Mutating a minibinder against an Acidobacteriota monooxygenase

The target is antibiotic biosynthesis monooxygenase from Acidobacteriota bacterium.

Target sequence: MKDEPNIARLWTGQTTHQEAEAYYRHVREKVIPKLKEIEGHKAAYVLCRPIGERIEFLVMTVWDSMTSIRKFAGAEAERAVVAPEAKAVLFSFDEFVRHYEILS

Starting binder: SHERKYRAFRAASEEEKQAAKREAARLVDEALRRVEDEDISMVLDILRGKLRKGEILEHQVVRLMELIAEVLSQ

Co-folded model of the target and the binder:
Amino acid sequence: MKDEPNIARLWTGQTTHQEAEAYYRHVREKVIPKLKEIEGHKAAYVLCRPIGERIEFLVMTVWDSMTSIRKFAGAEAERAVVAPEAKAVLFSFDEFVRHYEILS
Amino acid sequence: SHERKYRAFRAASEEEKQAAKREAARLVDEALRRVEDEDISMVLDILRGKLRKGEILEHQVVRLMELIAEVLSQ
């Protein structure tokens, strides 16, 4: 029973260097607090790296099940949940995410 | 693609960039009146605000023009 793997949900998006701070502030202040309210949400990791004139963000969230993810993302769980505020600052972003079982 | 349009906009003259901004300003209100998708509506409203404040970045002008075209081509 306790051995069911957690699920990692991975999303990427890019900002300009100018907008990277505003995007991260949005994630820290709006996205992460909402995730913490959802039963089954376990963790969030916000990673970034420069790619030329842009910054790529990788947001990895950890959940106890696809059922918990659907509470966040709805029935079409593979579709990214991207707030309009984020869409307004992002240069590009994934419209679909990937889910992985965490094996270790 | 967005990236191609952004590169073209970036290469344009300042006069051409300002003309594009004026055109977007003229069309965004009609796009907001016609849009049915709530997320697109909110993005249009945010980008209109940035345009009016002079805080809009070049890739955001391109995005605004793309969304306007999408809504008005309907």

All structures here are computed, so every effect on binding is a prediction rather than a measurement.

The starting binder is the first template, meaning the best design so far, and the first variant made from it is V43E+L57N. Binder Val43, in helix 3, rests against target Pro84 and Lys87, while Leu57, in a loop, touches target Glu19. The predicted effect is strongly negative, and the model cannot place the binder reliably. Putting polar groups in place of two hydrophobic contacts is a plausible cause, though either mutation could dominate.

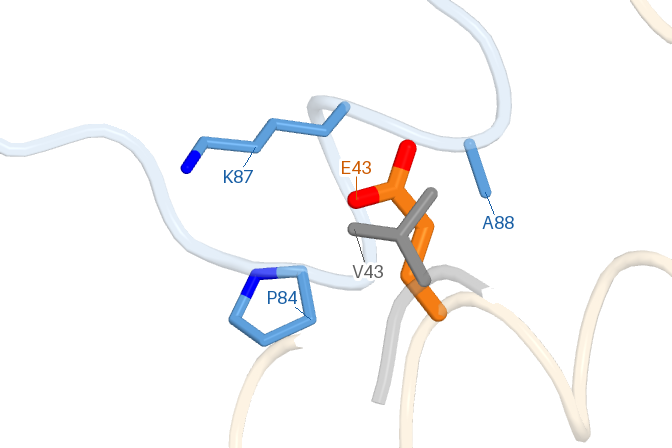
V43E beside target Pro84, Lys87 and Ala88, with the old side chain in gray, the new one in orange and target residues in blue. These views use one predicted model apiece and draw its polar contacts as dashes; the text counts only contacts that most of the models share.

R10M+Q60H changes Arg10 in helix 1, which forms a salt bridge with target Glu53, and Gln60 in helix 4, which hydrogen bonds to target Glu19 and the Ala88 backbone. This variant is predicted to bind worse. His60 keeps those hydrogen bonds and binder Glu3 gains contact with target Phe91, but Met10 has no consistent partner. The missing salt bridge is the likeliest cost.

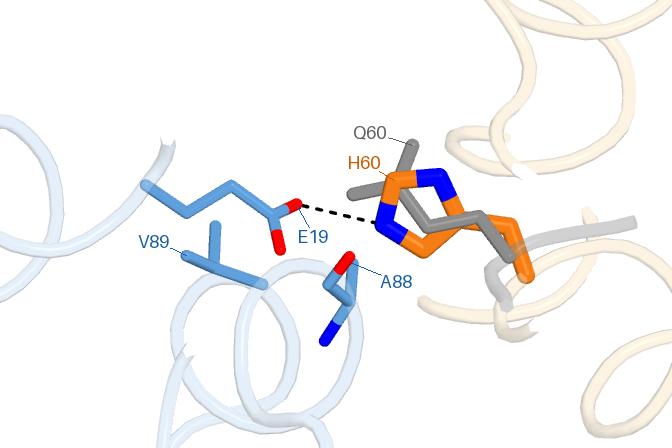
Q60H with target Glu19, Ala88 and Val89.

In Y6F+L47V, the residues replaced are Tyr6 in helix 1, lying against target Phe91, and Leu47 in helix 3, lying against target Ala88. The pair is predicted to be highly deleterious, with no dependable binding mode. Both swaps look conservative, but one removes a hydroxyl, and the other brings in a shorter, beta-branched residue that may fall short of Ala88.

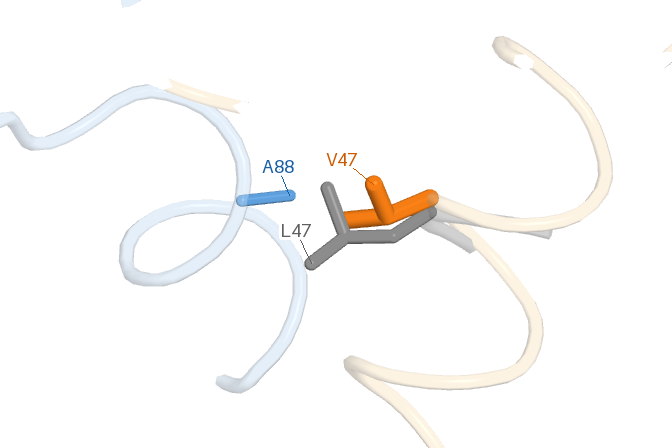
L47V next to target Ala88.

D39E+L57I alters Asp39 in helix 3, which touches target Pro84 and pairs with Lys87, along with Leu57 beside target Glu19. The predicted effect is about neutral, so the template stays. Glu39 keeps the salt bridge but loses Pro84, while Ile57 reaches target Gln18 as well as Glu19. Each side chain keeps its chemical character, and the small loss and gain may cancel.

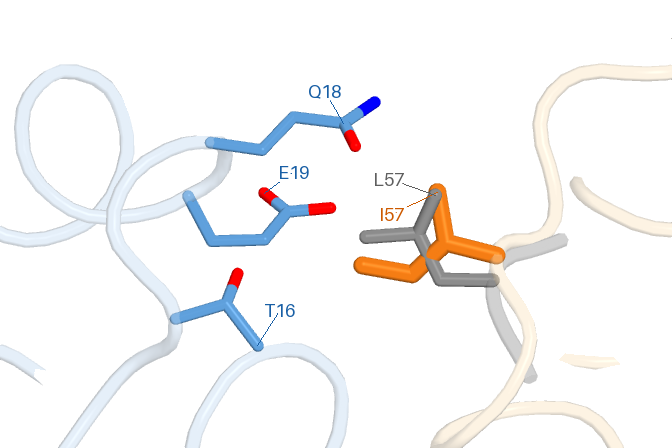
L57I with target Thr16, Gln18 and Glu19.

D39F+H59N replaces Asp39, the partner of target Lys87, and His59 in helix 4, which hydrogen bonds to target Glu19 and touches Phe91. By the model, this variant is far less likely to bind, and no trustworthy complex emerges. Phenylalanine cannot form the salt bridge, and asparagine offers Phe91 less surface than a ring does, so both could contribute.

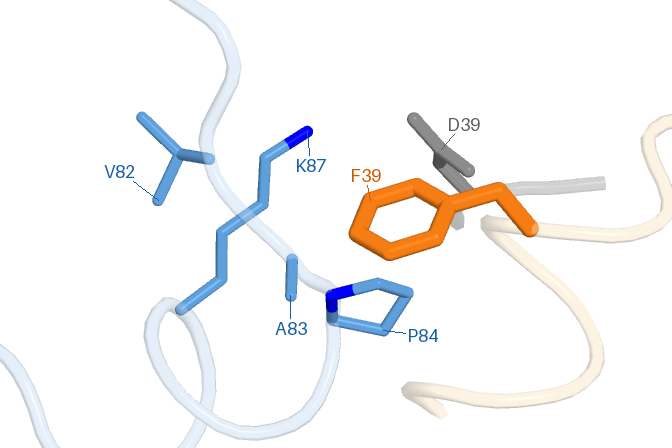
D39F, overlaid on the template's pose, with target Val82, Ala83, Pro84 and Lys87.

H2F+L57T changes His2, which meets target Phe91 from helix 1, and Leu57, the loop contact with target Glu19. The predicted effect is positive, and this variant becomes the template. Phe2 stays against Phe91, while Thr57 touches target Gln18 and Glu19 and hydrogen bonds to the latter. Nearby, binder His59 now nestles against target Glu19 and Val89 and hydrogen bonds to the Leu90 backbone. A small hydroxyl side chain probably suits the glutamate, and a nonpolar ring suits Phe91, but their shares cannot be separated.

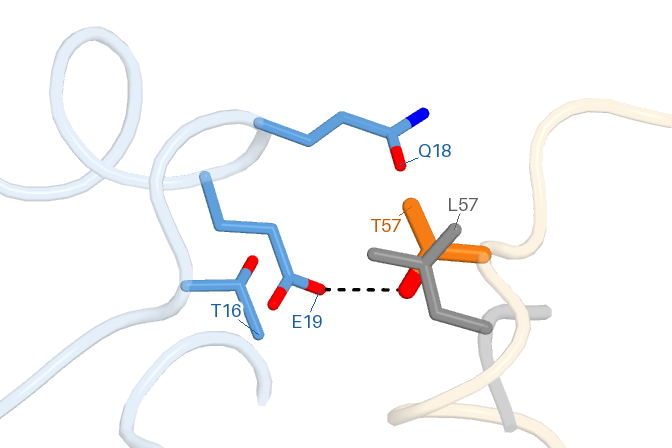
L57T with target Thr16, Gln18 and Glu19.

Y6A+R10F edits helix 1 at Tyr6, which contacts target Phe91, and Arg10, which pairs with target Glu53. The variant is predicted to bind much worse, and its position on the target is uncertain. Losing an aromatic contact and a charge pair together probably leaves this helix too little to hold on with.

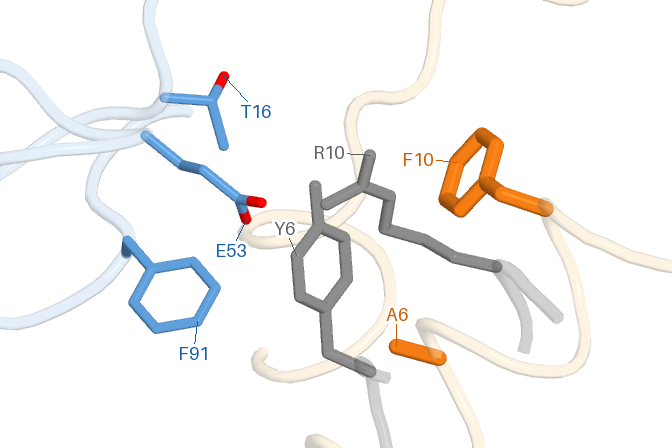
Y6A+R10F, overlaid on the template's pose, with target Thr16, Glu53 and Phe91.

M42P+H59E replaces Met42, which leans on target Pro84 from helix 3, and His59, which sits among target Glu19, Val89, Leu90 and Phe91. The predicted effect is severely negative, leaving no credible interface to inspect. Proline tends to break a helix, and Glu59 would bring a negative charge close to Glu19. Either might be enough.

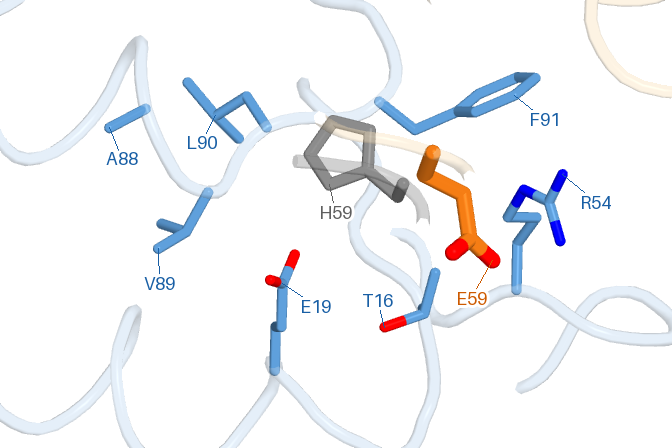
H59E with target residues including Glu19, Val89, Leu90 and Phe91.

With F2L+I46A, the original contacts are Phe2 on target Phe91 and Ile46, in helix 3, across target Pro84, Glu85 and Ala88. Binding is much less likely by the model, which does not settle on a complex. Alanine probably cannot cover the surface that isoleucine spans, and losing the ring at position 2 may add to the cost.

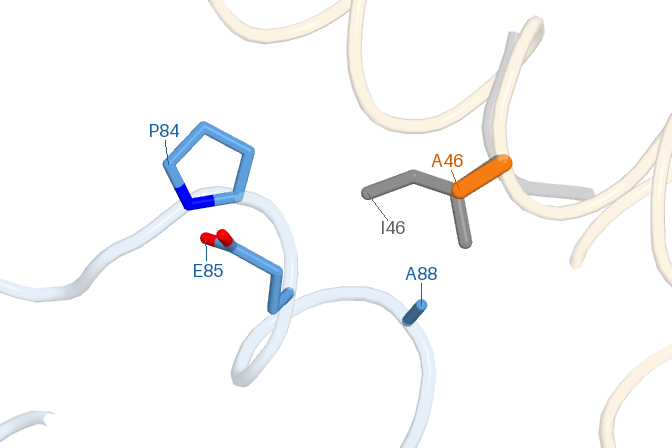
I46A with target Pro84, Glu85 and Ala88.

F2Y+R63E changes two neighbors of target Phe91: Phe2 rests against it, and Arg63 in helix 4 hydrogen bonds to its backbone. The combination is predicted to be deleterious. The binder sits differently, with Tyr2 against target Lys87 and Glu63 touching Pro84 and forming a salt bridge with Lys87. A glutamate side chain cannot donate arginine's hydrogen bond, and the new charge pair apparently does not make up for the original arrangement.

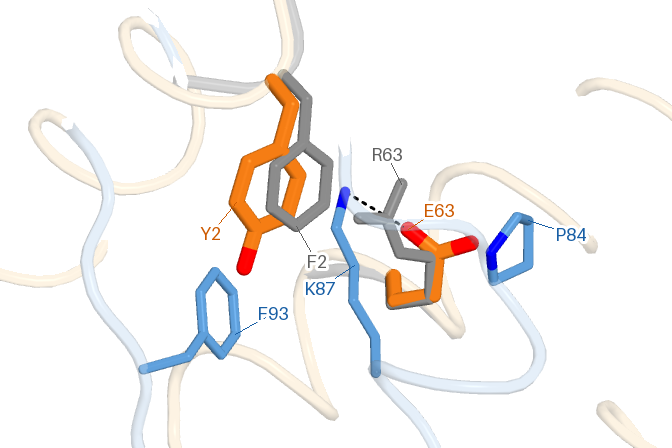
F2Y+R63E with target Pro84, Lys87 and Phe93, the template overlaid on the new pose.

I46L+H59I swaps Ile46, over target Pro84, Glu85 and Ala88, and His59, whose contacts include hydrogen bonds to target Glu19 and the Leu90 backbone. A large negative effect is predicted, with no reliable docking geometry. Shape may matter at both sites, since leucine moves the branch point at 46, and isoleucine puts rigid bulk near the backbone at 59 while giving up the hydrogen bonds.

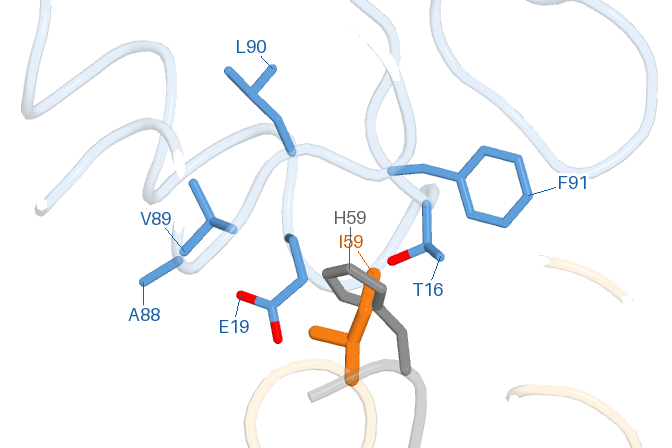
H59I with target Thr16, Glu19 and Ala88 through Phe91.

F2E+Y6I replaces Phe2 and Tyr6, the helix 1 rings that meet target Phe91. This is predicted to be strongly deleterious, and the model finds no convincing placement. A carboxylate and a smaller aliphatic side chain presumably make poor cover for the target's aromatic ring.

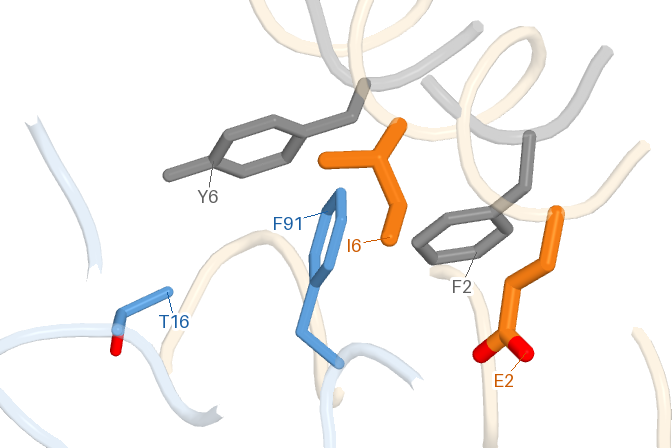
F2E+Y6I with target Thr16 and Phe91.

M42E+T57L changes Met42, on target Pro84, and restores leucine in place of Thr57, which touches target Gln18 and hydrogen bonds to Glu19. The variant is predicted to bind far worse. Glu42 still reaches Pro84 but lies near target Glu85, which probably repels it. Leu57 only touches Glu19, and binder His59 loses the contacts it gained with H2F+L57T. Because Phe2 is still present, this hints that Thr57 supports those contacts, although Glu42 confounds the comparison.

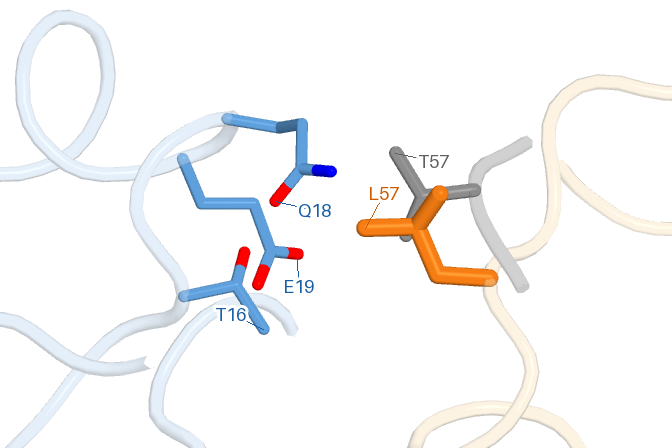
T57L with target Thr16, Gln18 and Glu19.

H59M+Q60M replaces adjacent helix 4 residues that both hydrogen bond to target Glu19. His59 also bonds to the target's Leu90 backbone and touches Val89 and Phe91, while Gln60 bonds to its Ala88 backbone. The predicted effect is strongly positive, making this the new template.

Met59 lies against target Thr16, Glu19, Val89 and Phe91, whereas Met60 only grazes Glu19, Ala88 and Val89. Elsewhere in the binder, Tyr6 gains target Thr16, Val43 gains Ala88 and Arg63 hydrogen bonds to the Leu90 backbone, though Thr57 loses Gln18. Flexible nonpolar side chains may fit this patch better than polar ones, which must shed water to make their hydrogen bonds. Met59 is the more closely engaged, but neither mutation is tested alone.

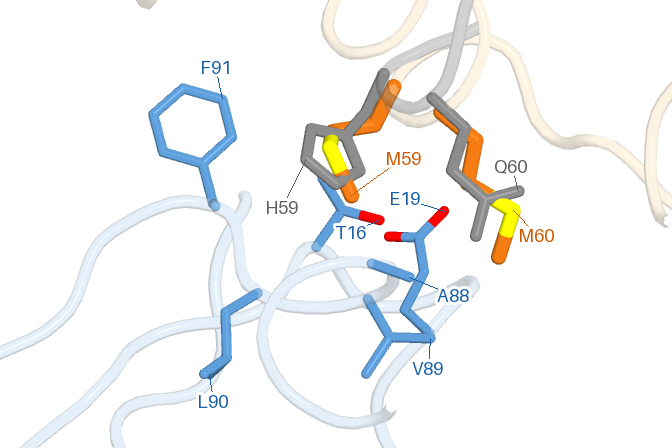
H59M+Q60M with target Thr16, Glu19 and Ala88 through Phe91.

D39W+V43F acts on helix 3, where Asp39 pairs with target Lys87 and Val43 contacts Pro84, Lys87 and Ala88. By the model, the variant is much less likely to bind. Trp39 touches target Ala83, Pro84 and Lys87 and hydrogen bonds to the Val82 backbone, but the salt bridge is gone. Phe43 keeps Lys87 and Ala88 while losing Pro84, and binder Tyr6 loses target Thr16. The new contacts seem not to repay the lost charge pair and the disturbance from added bulk.

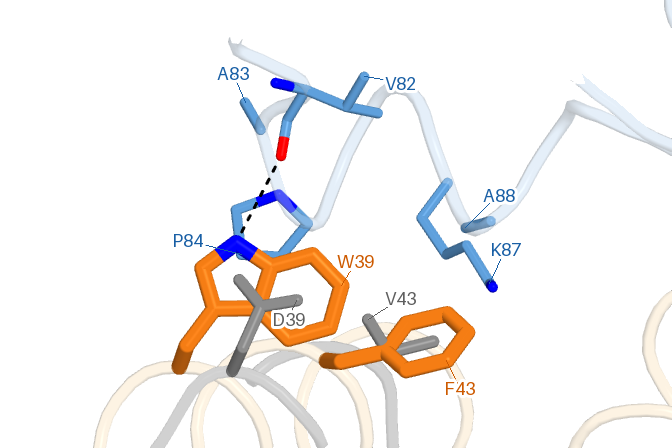
D39W+V43F with target Val82, Ala83, Pro84, Lys87 and Ala88.

D39A+V43E takes the same positions, with Asp39 at target Lys87 and Val43 over Pro84, Lys87 and Ala88, and in effect moves the acid one helical turn. The predicted effect is very negative, and no well-defined complex results. An acid at 43 apparently cannot stand in for one at 39, perhaps because it also spoils a nonpolar contact, as suspected for V43E+L57N.

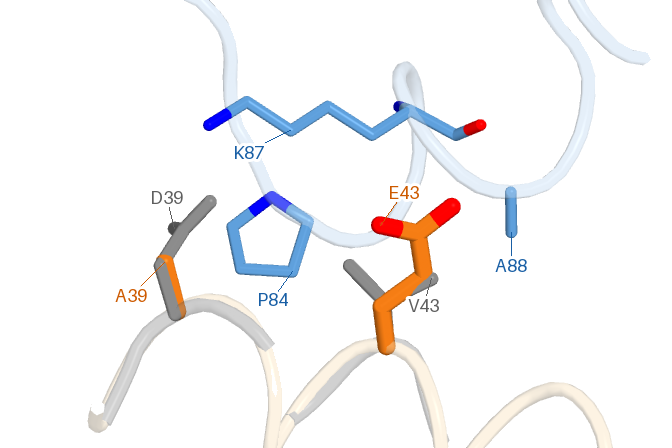
D39A+V43E, overlaid on the template's pose, with target Pro84, Lys87 and Ala88.

D39A+M60Q removes the acid facing target Lys87 and puts glutamine back in place of Met60, which lightly brushes target Glu19, Ala88 and Val89. This variant is predicted to bind much worse, again without a reliable placement. Earlier templates dock with Gln60, so suspicion falls on the lost salt bridge, although glutamine might behave differently beside Met59.

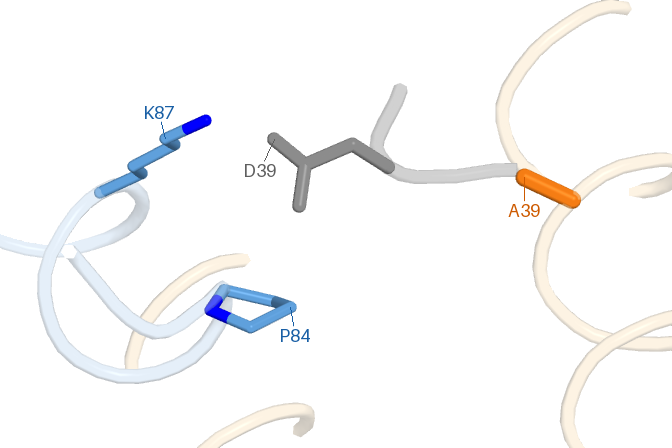
D39A, overlaid on the template's pose, with target Pro84 and Lys87.

Y6V+R10K changes Tyr6, which contacts target Thr16 and Phe91, and Arg10, now only in marginal contact with target Glu53. The predicted effect is negative. Val6 keeps Phe91 but loses Thr16, and Lys10 makes no lasting contact with the target. Valine's shorter reach is a reasonable explanation, with a possible contribution from position 10.

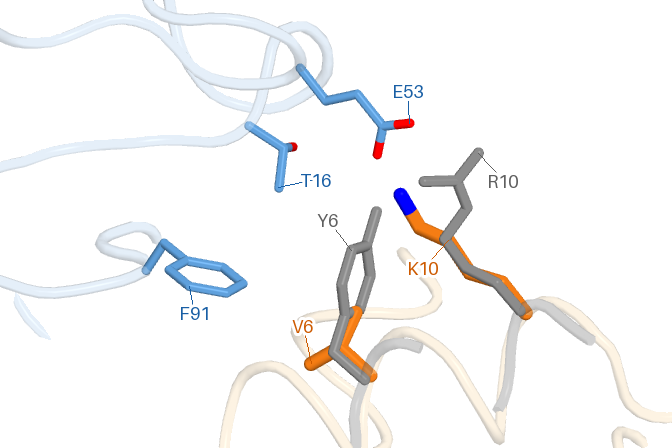
Y6V+R10K with target Thr16, Glu53 and Phe91.

The best design overall carries H2F+L57T+H59M+Q60M. It is predicted to bind far better than the starting binder, and its interface is modeled with confidence.

Final binder: SFERKYRAFRAASEEEKQAAKREAARLVDEALRRVEDEDISMVLDILRGKLRKGEITEMMVVRLMELIAEVLSQ

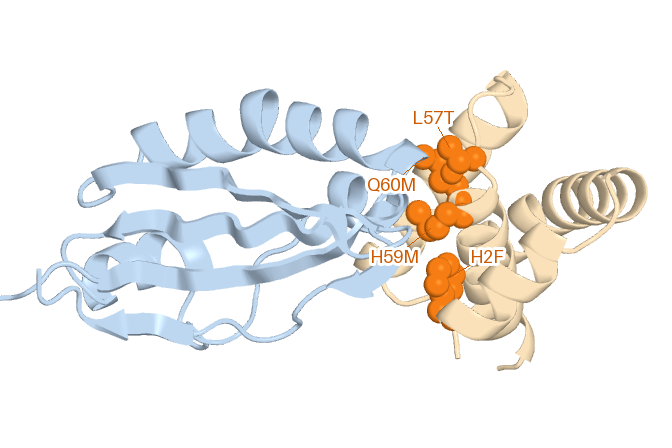
The final complex, with the target in pale blue, the binder in pale orange and side chains that differ from the start as orange spheres.

The predictions favor a binder that surrounds target Phe91 with nonpolar surface, using aromatic rings at positions 2 and 6 and methionine at 59, accompanied by methionine at 60. Around that patch, they favor Thr57 to hydrogen bond with target Glu19 and Arg63 to reach the target backbone at Leu90 and Phe91. Binder Glu3 also pairs with target Arg54, though no variant tests it. Along helix 3, the preference is for an acid at 39 facing target Lys87, with the aliphatic Met42, Val43, Ile46 and Leu47 covering the target surface from Pro84 to Ala88.

The predictions disfavor variants that remove the acid at 39, put acids at 2, 42, 43, 59 or 63, shrink 6, 46 or 47, or introduce proline or large aromatics into helix 3. Variants with asparagine or isoleucine at 59 also fare poorly in the model. Since all the mutations come in pairs, each single-position preference is an inference, best supported where several variants agree, as they do at position 39.